# A nanobody against a Gordonia alkanivorans transposase family protein

Target sequence: MLKIENLVVLGVGVEDDDDGQLLVVSVRAKRGQDSRCPHCRRRRPGYDRSHHPRRWRHLDLGGMRCYLQGHIGRVDCSLHGVVTEHVPWARPAAKMTRRFDDTVAWLAA

Starting nanobody (numbered sequentially, not by an antibody scheme): QVQLQESGGGLVQAGGSLRLSCAVSGITDHDYTVYWYRQAPGKQRELVAIIFPSGLDGYADSAKGRFTISRDNTKNTVYLQMDNLKPEDTAVYYCNANHRGVSYWGQGTQVTVSS

This is the structural model for those sequences.
């Protein structure tokens, strides 16, 4: 379930909301996979970094809702300008992980 | 055939300690996540602690600082050390293992904490 290539798990927390308990898994990109332009995939200088961590809905773990959480920023790509860095576990602007999106599409078919 | 067997429950005085064990058989690659849940009468089951194959662990607020989850891959067993027990910890404790997306449950072990 958490076997996502090119990420490092930094920690796991258990949170509560109105719908019950959920897991929050703090992550970052592996060294060398961070600070990349999403278009050319080359490492580029960092431009900024979000003060708020972003969350992506992941597949349930053991019947519990699971989110990945991490800080992402923008890079200054010499070819593509200032863009949001590539996120190995999610498609651009997605609110879900690649695994979640692929699983939901399979179940809807 | 995957089987989970809990043990270590019992009656203990408030402030005391217990160590629960979840012996896992039928999974040999050690690539499973273990959850300790508990359920008191009339209450919903709640997660207490989780441990990943890597050994990374997490705890519900009710357990932080008092409970410790750990795993011993040589014995294929996961433990829940419970210290400074309180009457509100009284519940049936269940281990759950998730292996390749499939969940397996133990039968549960009763923990009773008297004041």
């Amino acid at each position: 379930m958490l076997k996502i290539e090119n990420l490092v798990v930094l920690g796991v927390g258990v949170e509560d909301d109105d719908d019950g308990q959920l897991l929050v898994v703090s992550v970052r990109a592996k060294r060398g996979q961070d600070s990349r332009c999403p278009h050319c995939r080359r490492r580029r200088p960092g431009y900024d970094r979000s003060h708020h961590p972003r969350r992506w809905r992941h597949l349930d773990l053991g019947g519990m809702r699971c989110y990945l959480q991490g800080h992402i920023g923008r890079v200054d790509c010499s070819l593509h300008g200032v863009v949001t860095e590539h996120v190995p576990w999610a498609r651009p602007a997605a609110k879900m992980t690649r695994r979640f999106d692929d699983t939901v599409a399979w179940l809807a078919a | 055939q995957v089987q989970l067997q809990e043990s270590g429950g019992g009656l203990v005085q408030a402030g005391g300690s217990l160590r629960l064990s979840c012996a896992v058989s039928g999974i040999t690659d050690h690539d499973y996540t273990v959850y300790w849940y508990r359920q008191a009468p009339g209450k919903q089951r709640e997660l207490v602690a989780i441990i990943f194959p890597s050994g990374l662990d997490g705890y519900a607020d009710s357990a932080k600082g008092r409970f410790t989850i750990s795993r011993d891959n040589t014995k294929n067993t996961v433990y829940l050390q419970m210290d400074n027990l309180k009457p509100e910890d009284t519940a049936v404790y269940y281990c759950n293992a998730n292996h390749r997306g499939v969940s397996y449950w133990g039968q549960g072990t009763q923990v009773t904490v008297s004041s």

Every structure and outcome here is a computed prediction, and none comes from a binding experiment.

## CDR1, CDR2 and the target's N-terminal region

Round 1 makes four replacements in the nanobody: Asp31→Gly, Leu56→Lys, Asp57→Asn and Asn98→Val. Asp31 forms a salt bridge with target Lys3, Leu56 rests on target Val9 and Gly11, and the other two make only glancing contact. The modelled interface deteriorates. The salt bridge disappears, Lys56 keeps only Val9, and binder Ile50 leaves target Val12. Losing a charge pair and putting a charge on a nonpolar strand could both contribute.

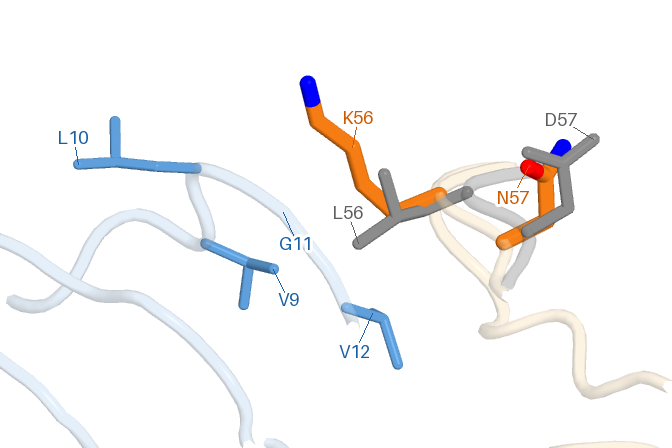
Leu56→Lys and Asp57→Asn by target Val9 to Val12, with old side chains gray, new ones orange and target residues blue. Throughout, dashed lines are the polar contacts of just the one model drawn; some don't hold up in repeat predictions, and the text doesn't count them.

Round 2 tries Leu56→Met alone, at the same contact with target Val9 and Gly11. The modelled interface improves, making this the current lead. Methionine keeps both partners and adds Leu10, probably because its flexible, unbranched chain can lie farther along the strand.

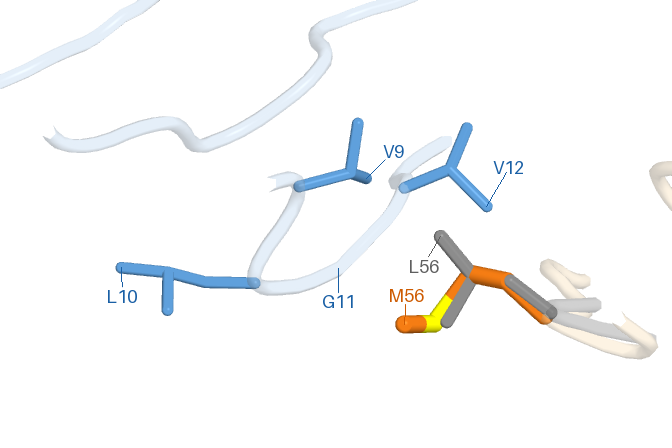
Leu56→Met beside target Val9, Leu10, Gly11 and Val12.

Round 3 combines Asp31→Tyr, Phe52→Thr, Tyr59→Val and Ser103→Gly. Asp31 pairs with target Lys3 and Phe52 covers target Leu2, Val12 and Leu61, while the other two touch little or nothing. Against the current lead, the modelled interface deteriorates. The nanobody shifts, neither Tyr31 nor Thr52 finds a steady partner, and binder Tyr35 loses its hydrogen bonds to the target backbone. Threonine may be too small to replace the ring.

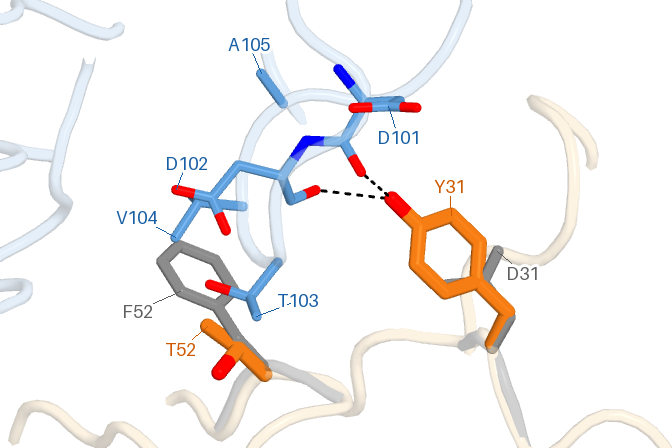
Phe52→Thr and Asp31→Tyr, with the old binder laid onto the new pose and target Asp101 to Ala105 drawn.

## CDR3, position 35 and the target's loops

Round 4 brings Phe52→Met, Pro53→Met, Arg100→Asn and Gly101→Tyr. Only Phe52 has steady contacts, with target Leu2, Val12 and Leu61. The modelled interface improves, and all four enter the current lead.

Tyr101 lies against target Leu2, Leu59, Leu61 and Arg99, and hydrogen-bonds to His58 and the Leu2 backbone. Met52 meets target Met1 and Val9, Asn100 brushes Lys3, and Met53 stays free. Binder Tyr35 gives up its backbone hydrogen bonds, while Tyr37 gains one to target Gly62. Filling an unused site with tyrosine is a plausible reason, though this round cannot separate the replacements.

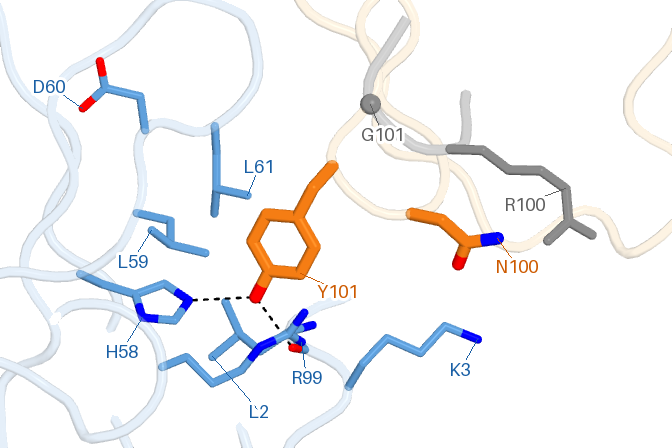
Gly101→Tyr and Arg100→Asn near target Leu2, Lys3, His58 to Leu61 and Arg99.

Round 5 tests Thr33→Ile, Tyr35→Phe, Met53→Ser and Met56→Leu. Thr33 grazes target Met1, Tyr35 sits on Leu23, Leu61 and Gly62, Met53 is free, and Met56 spans Val9 to Gly11. The result is an improved modelled interface and a new current lead carrying all four. Phe35 adds target Met64, Ile33 and Ser53 make faint contacts, and Leu56 gives up Leu10. Dropping a hydroxyl that no longer bonds to the target may suit this hydrophobic patch.

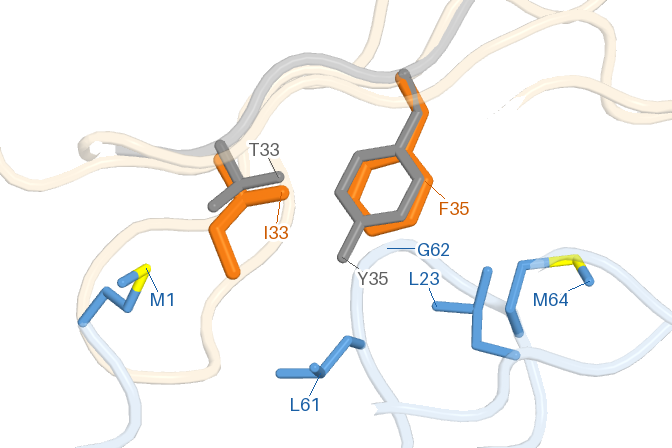
Tyr35→Phe and Thr33→Ile with target Met1, Leu23, Leu61, Gly62 and Met64.

Round 6 applies Phe35→Tyr, Leu56→Val, Asn98→His and Tyr101→His. Phe35 and Asn98 both lie on target Leu61 and Gly62, Leu56 on the strand, and Tyr101 between Leu2 and Arg99. The modelled interface deteriorates. Tyr35 bonds to the target Leu61 backbone but lacks the Leu23 and Met64 contacts, and His101 holds nothing steadily. Val56 adds target Val12, so the likelier costs lie around the loop.

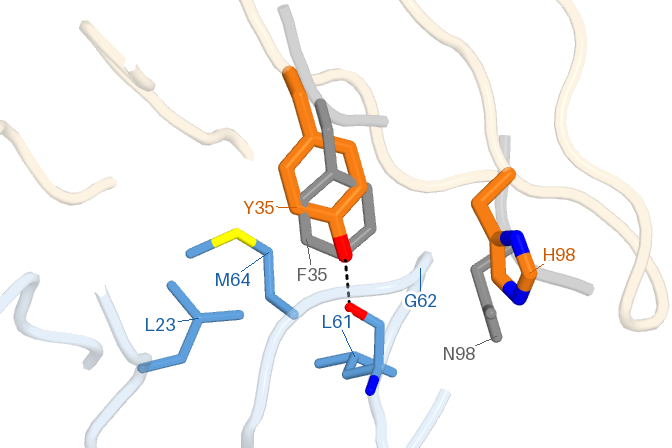
Phe35→Tyr and Asn98→His against target Leu23, Leu61, Gly62 and Met64.

Round 7 introduces Phe35→His, Ile50→Phe, Ser53→Ile and Asn100→Glu. Phe35 and Ile50 share target Leu23, with Ile50 also on Val12; the other two are peripheral. Here the modelled interface deteriorates sharply. No reliable binding arrangement emerges, so contacts cannot explain it. A polar ring at 35 or crowding at 50 are possibilities.

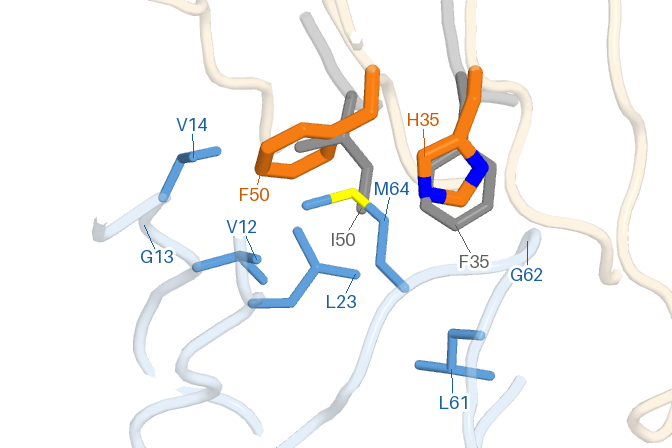
Ile50→Phe and Phe35→His with target Val12 to Val14, Leu23, Leu61, Gly62 and Met64.

Round 8 makes Ser53→Leu, Ser54→Ala, Asn96→Met and Tyr101→Ile. The serines skim target Met1, Asn96 touches Gly62, and Tyr101 bridges Leu2 and the His58 loop. Deterioration of the modelled interface follows. Met96 keeps Gly62, but the other three have no steady partners, and binder Phe35 and Tyr37 lose target Met64. Isoleucine probably lacks the reach of tyrosine, and its side chain cannot hydrogen-bond.

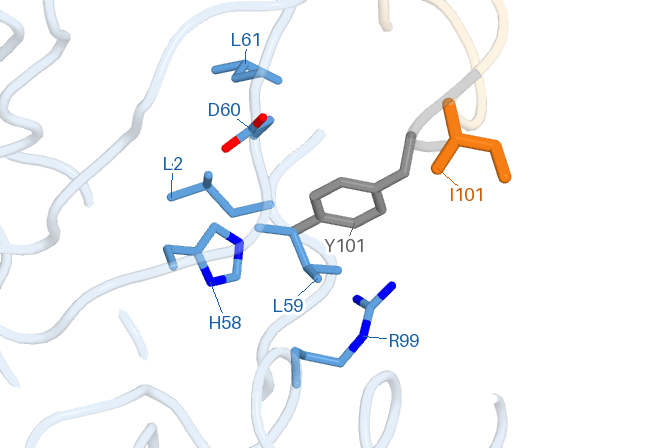
Tyr101→Ile near target Leu2, His58 to Leu61 and Arg99.

## The strand face and the Gly62 loop

Round 9 joins Leu56→Ile, Gly58→Ile, Tyr101→Val and Ser103→Val. Leu56 covers target Val9 and Gly11, Tyr101 occupies its site by Leu2, and Gly58 and Ser103 lightly meet the strand and loop respectively. The modelled interface deteriorates by a wide margin. Ile56 leaves the strand and Val101 only grazes target Leu59 and Thr103. New contacts from Ile58 to target Val12 and Val103 to Gly62 apparently cannot compensate.

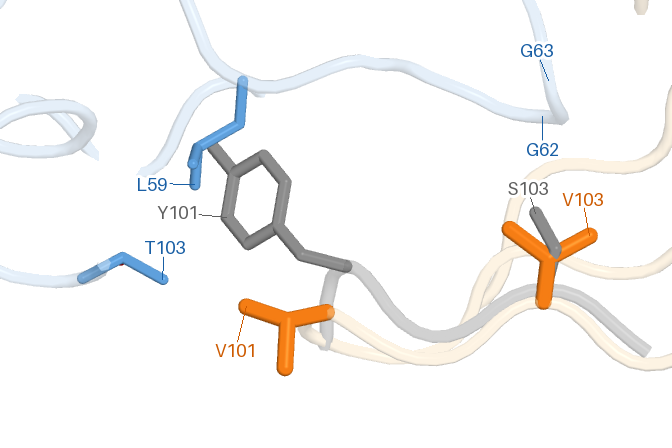
Tyr101→Val and Ser103→Val, with the old binder laid onto the new pose, near target Leu59, Gly62, Gly63 and Thr103.

Round 10 consists of Phe35→Leu, Ser53→Gly, Leu56→Phe and Ser103→His. Phe35 spans target Leu23 and the loop, Leu56 lies on Val9 and Gly11, and the serines make marginal contact. The modelled interface is essentially unchanged, and the current lead stays. Leu35 touches its patch only lightly, while Phe56 adds target Leu10 and His103 settles on Gly62. Gains and losses may cancel.

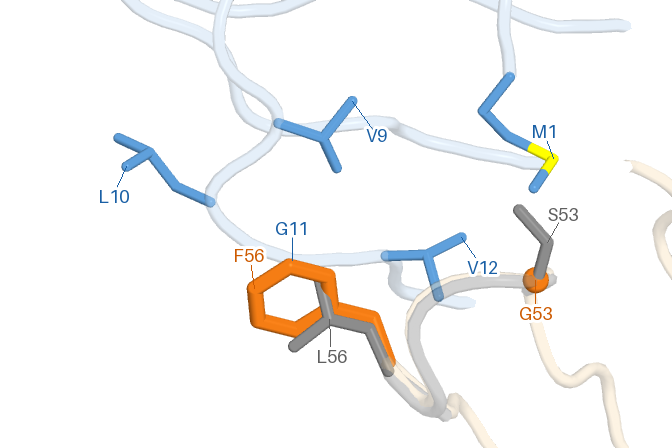
Leu56→Phe and Ser53→Gly beside target Met1 and Val9 to Val12.

Round 11 tests Asp31→Asn, Phe35→Tyr, Met52→Phe and Asp57→Pro. Asp31 holds target Met1 and Lys3, Phe35 the Leu23 patch, and Met52 touches Met1, Val9 and Val12, the last of which Asp57 brushes. The modelled interface deteriorates greatly. Neutral Asn31 loses its partners, and binder Tyr101 slips off target Leu2. Tyr35 bonds to the loop backbone and Phe52 adds target Val25, but the weakened hold on the N-terminus may outweigh both.

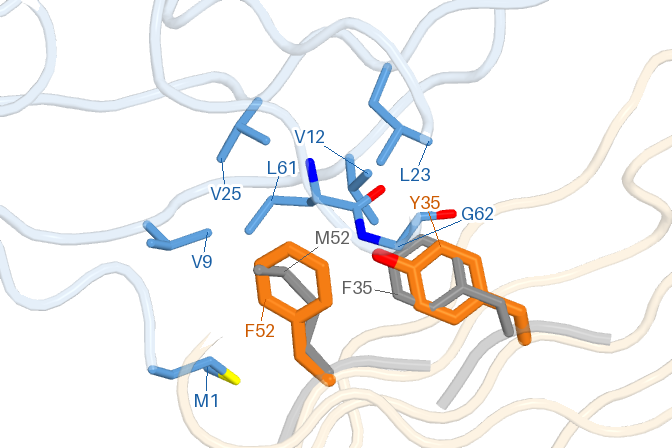
Met52→Phe and Phe35→Tyr among target Met1, Val9, Val12, Leu23, Val25, Leu61 and Gly62.

Round 12 makes Asp31→Met, Phe35→His, Ile50→Gly and Ser54→Arg. Asp31 binds target Met1 and Lys3, Phe35 and Ile50 cover Leu23 and nearby residues, and Ser54 skims Met1. A large deterioration of the modelled interface results, with no dependable pose to inspect. His35 is shared with round 7, but both rounds also alter Ile50, so the cause remains open.

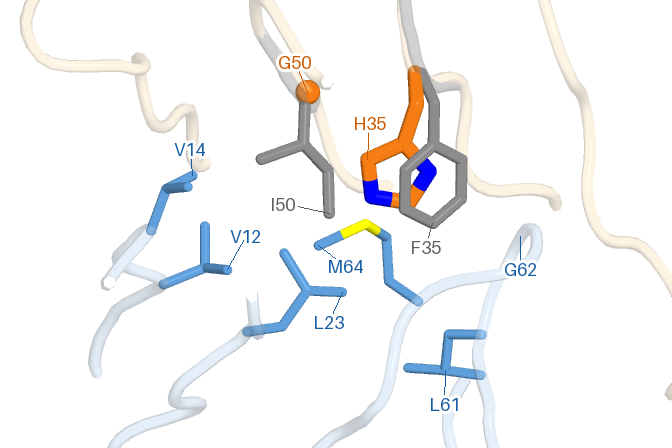
Phe35→His and Ile50→Gly, laid onto the earlier design's pose, with target Val12, Val14, Leu23, Leu61, Gly62 and Met64.

## Positions 101 and 35 on either side of target Leu61

Round 13 isolates Tyr101→Leu. The tyrosine contacts target Leu2, His58, Leu59, Leu61 and Arg99. The modelled interface deteriorates. Leucine only brushes the last three and makes neither hydrogen bond, suggesting that hydrophobicity alone is not enough here.

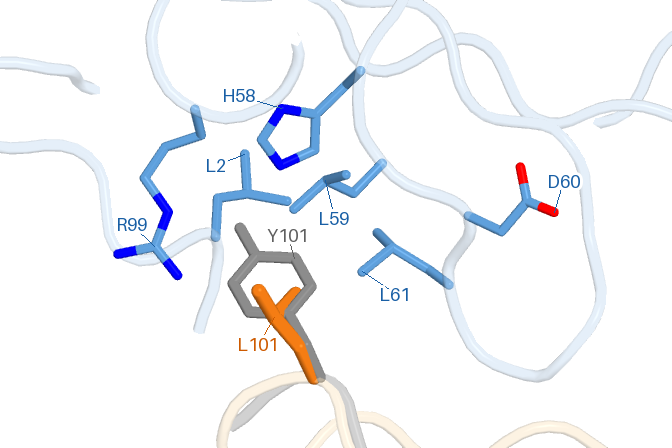
Tyr101→Leu beside target Leu2, His58 to Leu61 and Arg99.

Round 14 combines Ile33→Leu, Phe35→Trp, Tyr59→Trp and Asn96→Phe. Ile33 grazes target Leu61 and Tyr59 grazes Val14, while Phe35 covers its patch and Asn96 touches Gly62. The modelled interface deteriorates steeply. Leu33 gains target Met1, but Trp35 misses Leu23 and Met64, Phe96 has no steady partner, and binder Tyr101 loses its packing against His58 and Arg99. The larger rings may not fit beside the loop.

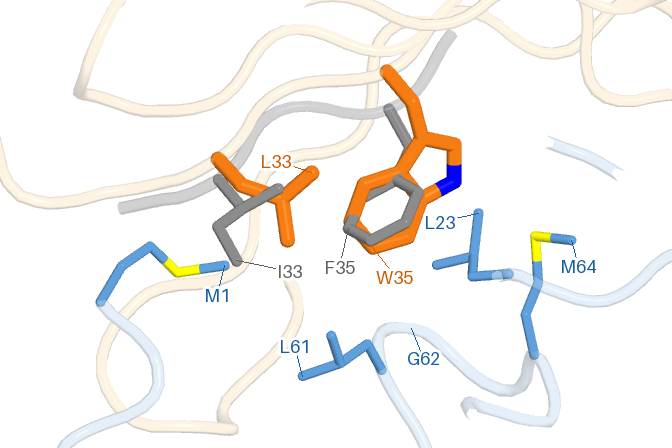
Phe35→Trp and Ile33→Leu with target Met1, Leu23, Leu61, Gly62 and Met64.

Round 15 makes only Tyr101→Gly, removing the side chain that links target Leu2 to the His58 loop and Arg99. The modelled interface deteriorates. Gly101 just reaches target Met1, and binder Asp31 loses its hydrogen bond to that residue. Binder Met52 moves onto target Leu2 and Val25, apparently without making up the loss. This reversal supports a real contribution from tyrosine in round 4.

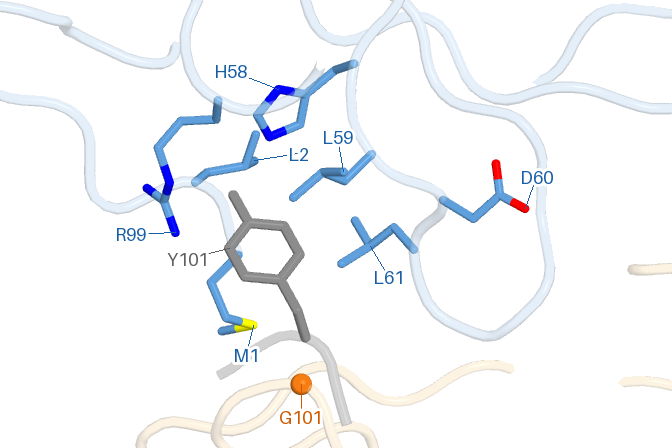
Tyr101→Gly near target Met1, Leu2, His58 to Leu61 and Arg99.

Round 16 tries Phe35→Tyr, Met52→Phe, Ser54→Asn and Gly58→Ala. Phe35 covers target Leu23 and the loop, Met52 touches Met1, Val9 and Val12, and Ser54 and Gly58 make faint contact. Relative to the current lead, the modelled interface deteriorates. Tyr35 trades target Met64 for backbone hydrogen bonds, and binder Ile50 loses target Val12. The other three replacements all gain contacts, so the contacts do not clearly explain the result.

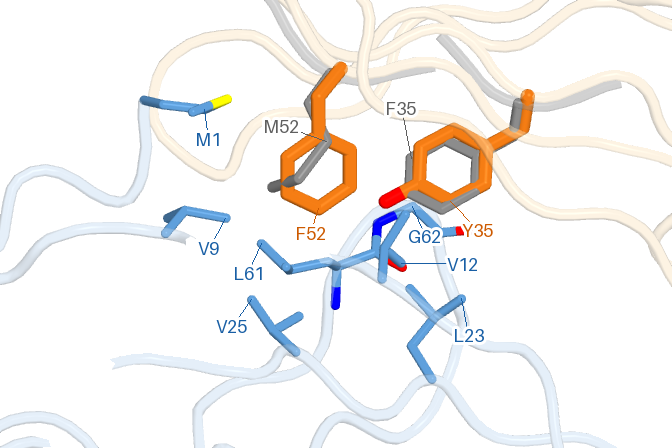
Phe35→Tyr and Met52→Phe among target Met1, Val9, Val12, Leu23, Val25, Leu61 and Gly62.

## What the target wants from a binder

The best design is the round 5 lead: QVQLQESGGGLVQAGGSLRLSCAVSGITDHDYIVFWYRQAPGKQRELVAIIMSSGLDGYADSAKGRFTISRDNTKNTVYLQMDNLKPEDTAVYYCNANHNYVSYWGQGTQVTVSS

It differs from the start by Thr33→Ile, Tyr35→Phe, Phe52→Met, Pro53→Ser, Arg100→Asn and Gly101→Tyr. Its modelled interface is greatly improved and is predicted with confidence.

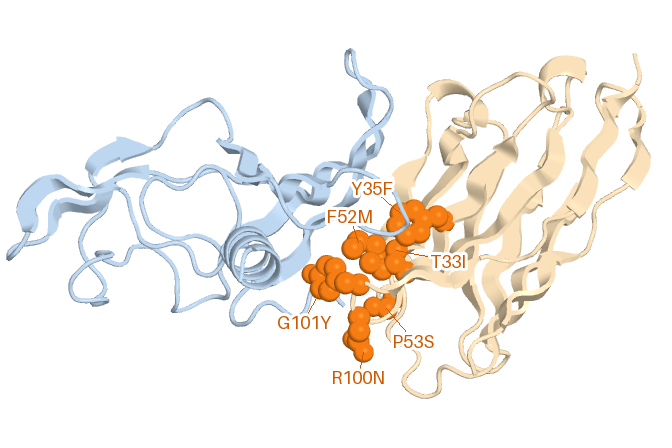
The final complex, with the target pale blue, the binder pale orange and side chains that differ from the start as orange spheres.

The predictions most clearly favor tyrosine at binder position 101, where the ring packs between target Leu2, the His58 loop and Arg99 and the residue makes two hydrogen bonds. Leucine and glycine each do worse as single replacements.

They also favor a nonpolar face against the target's strands: binder Leu47 on Val14 and Met64, Ile50 on Val12 and Leu23, Met52 on Met1, Val9 and Val12, and leucine or methionine at 56 on Val9 and Gly11. Binder Phe35 suits the patch of Leu23, Leu61, Gly62 and Met64, supported at the loop by binder Tyr37, Asn96 and Asn98. At the edge, binder Asp31 supplies a negative charge for target Lys3.

The predictions argue against removing that charge, placing lysine at 56, replacing Ile50, or putting histidine or tryptophan at 35, although these were tested only in combinations. Extra hydrogen bonds are no guarantee either: each return to Tyr35 bonds to the target backbone, yet comes with a poorer modelled interface.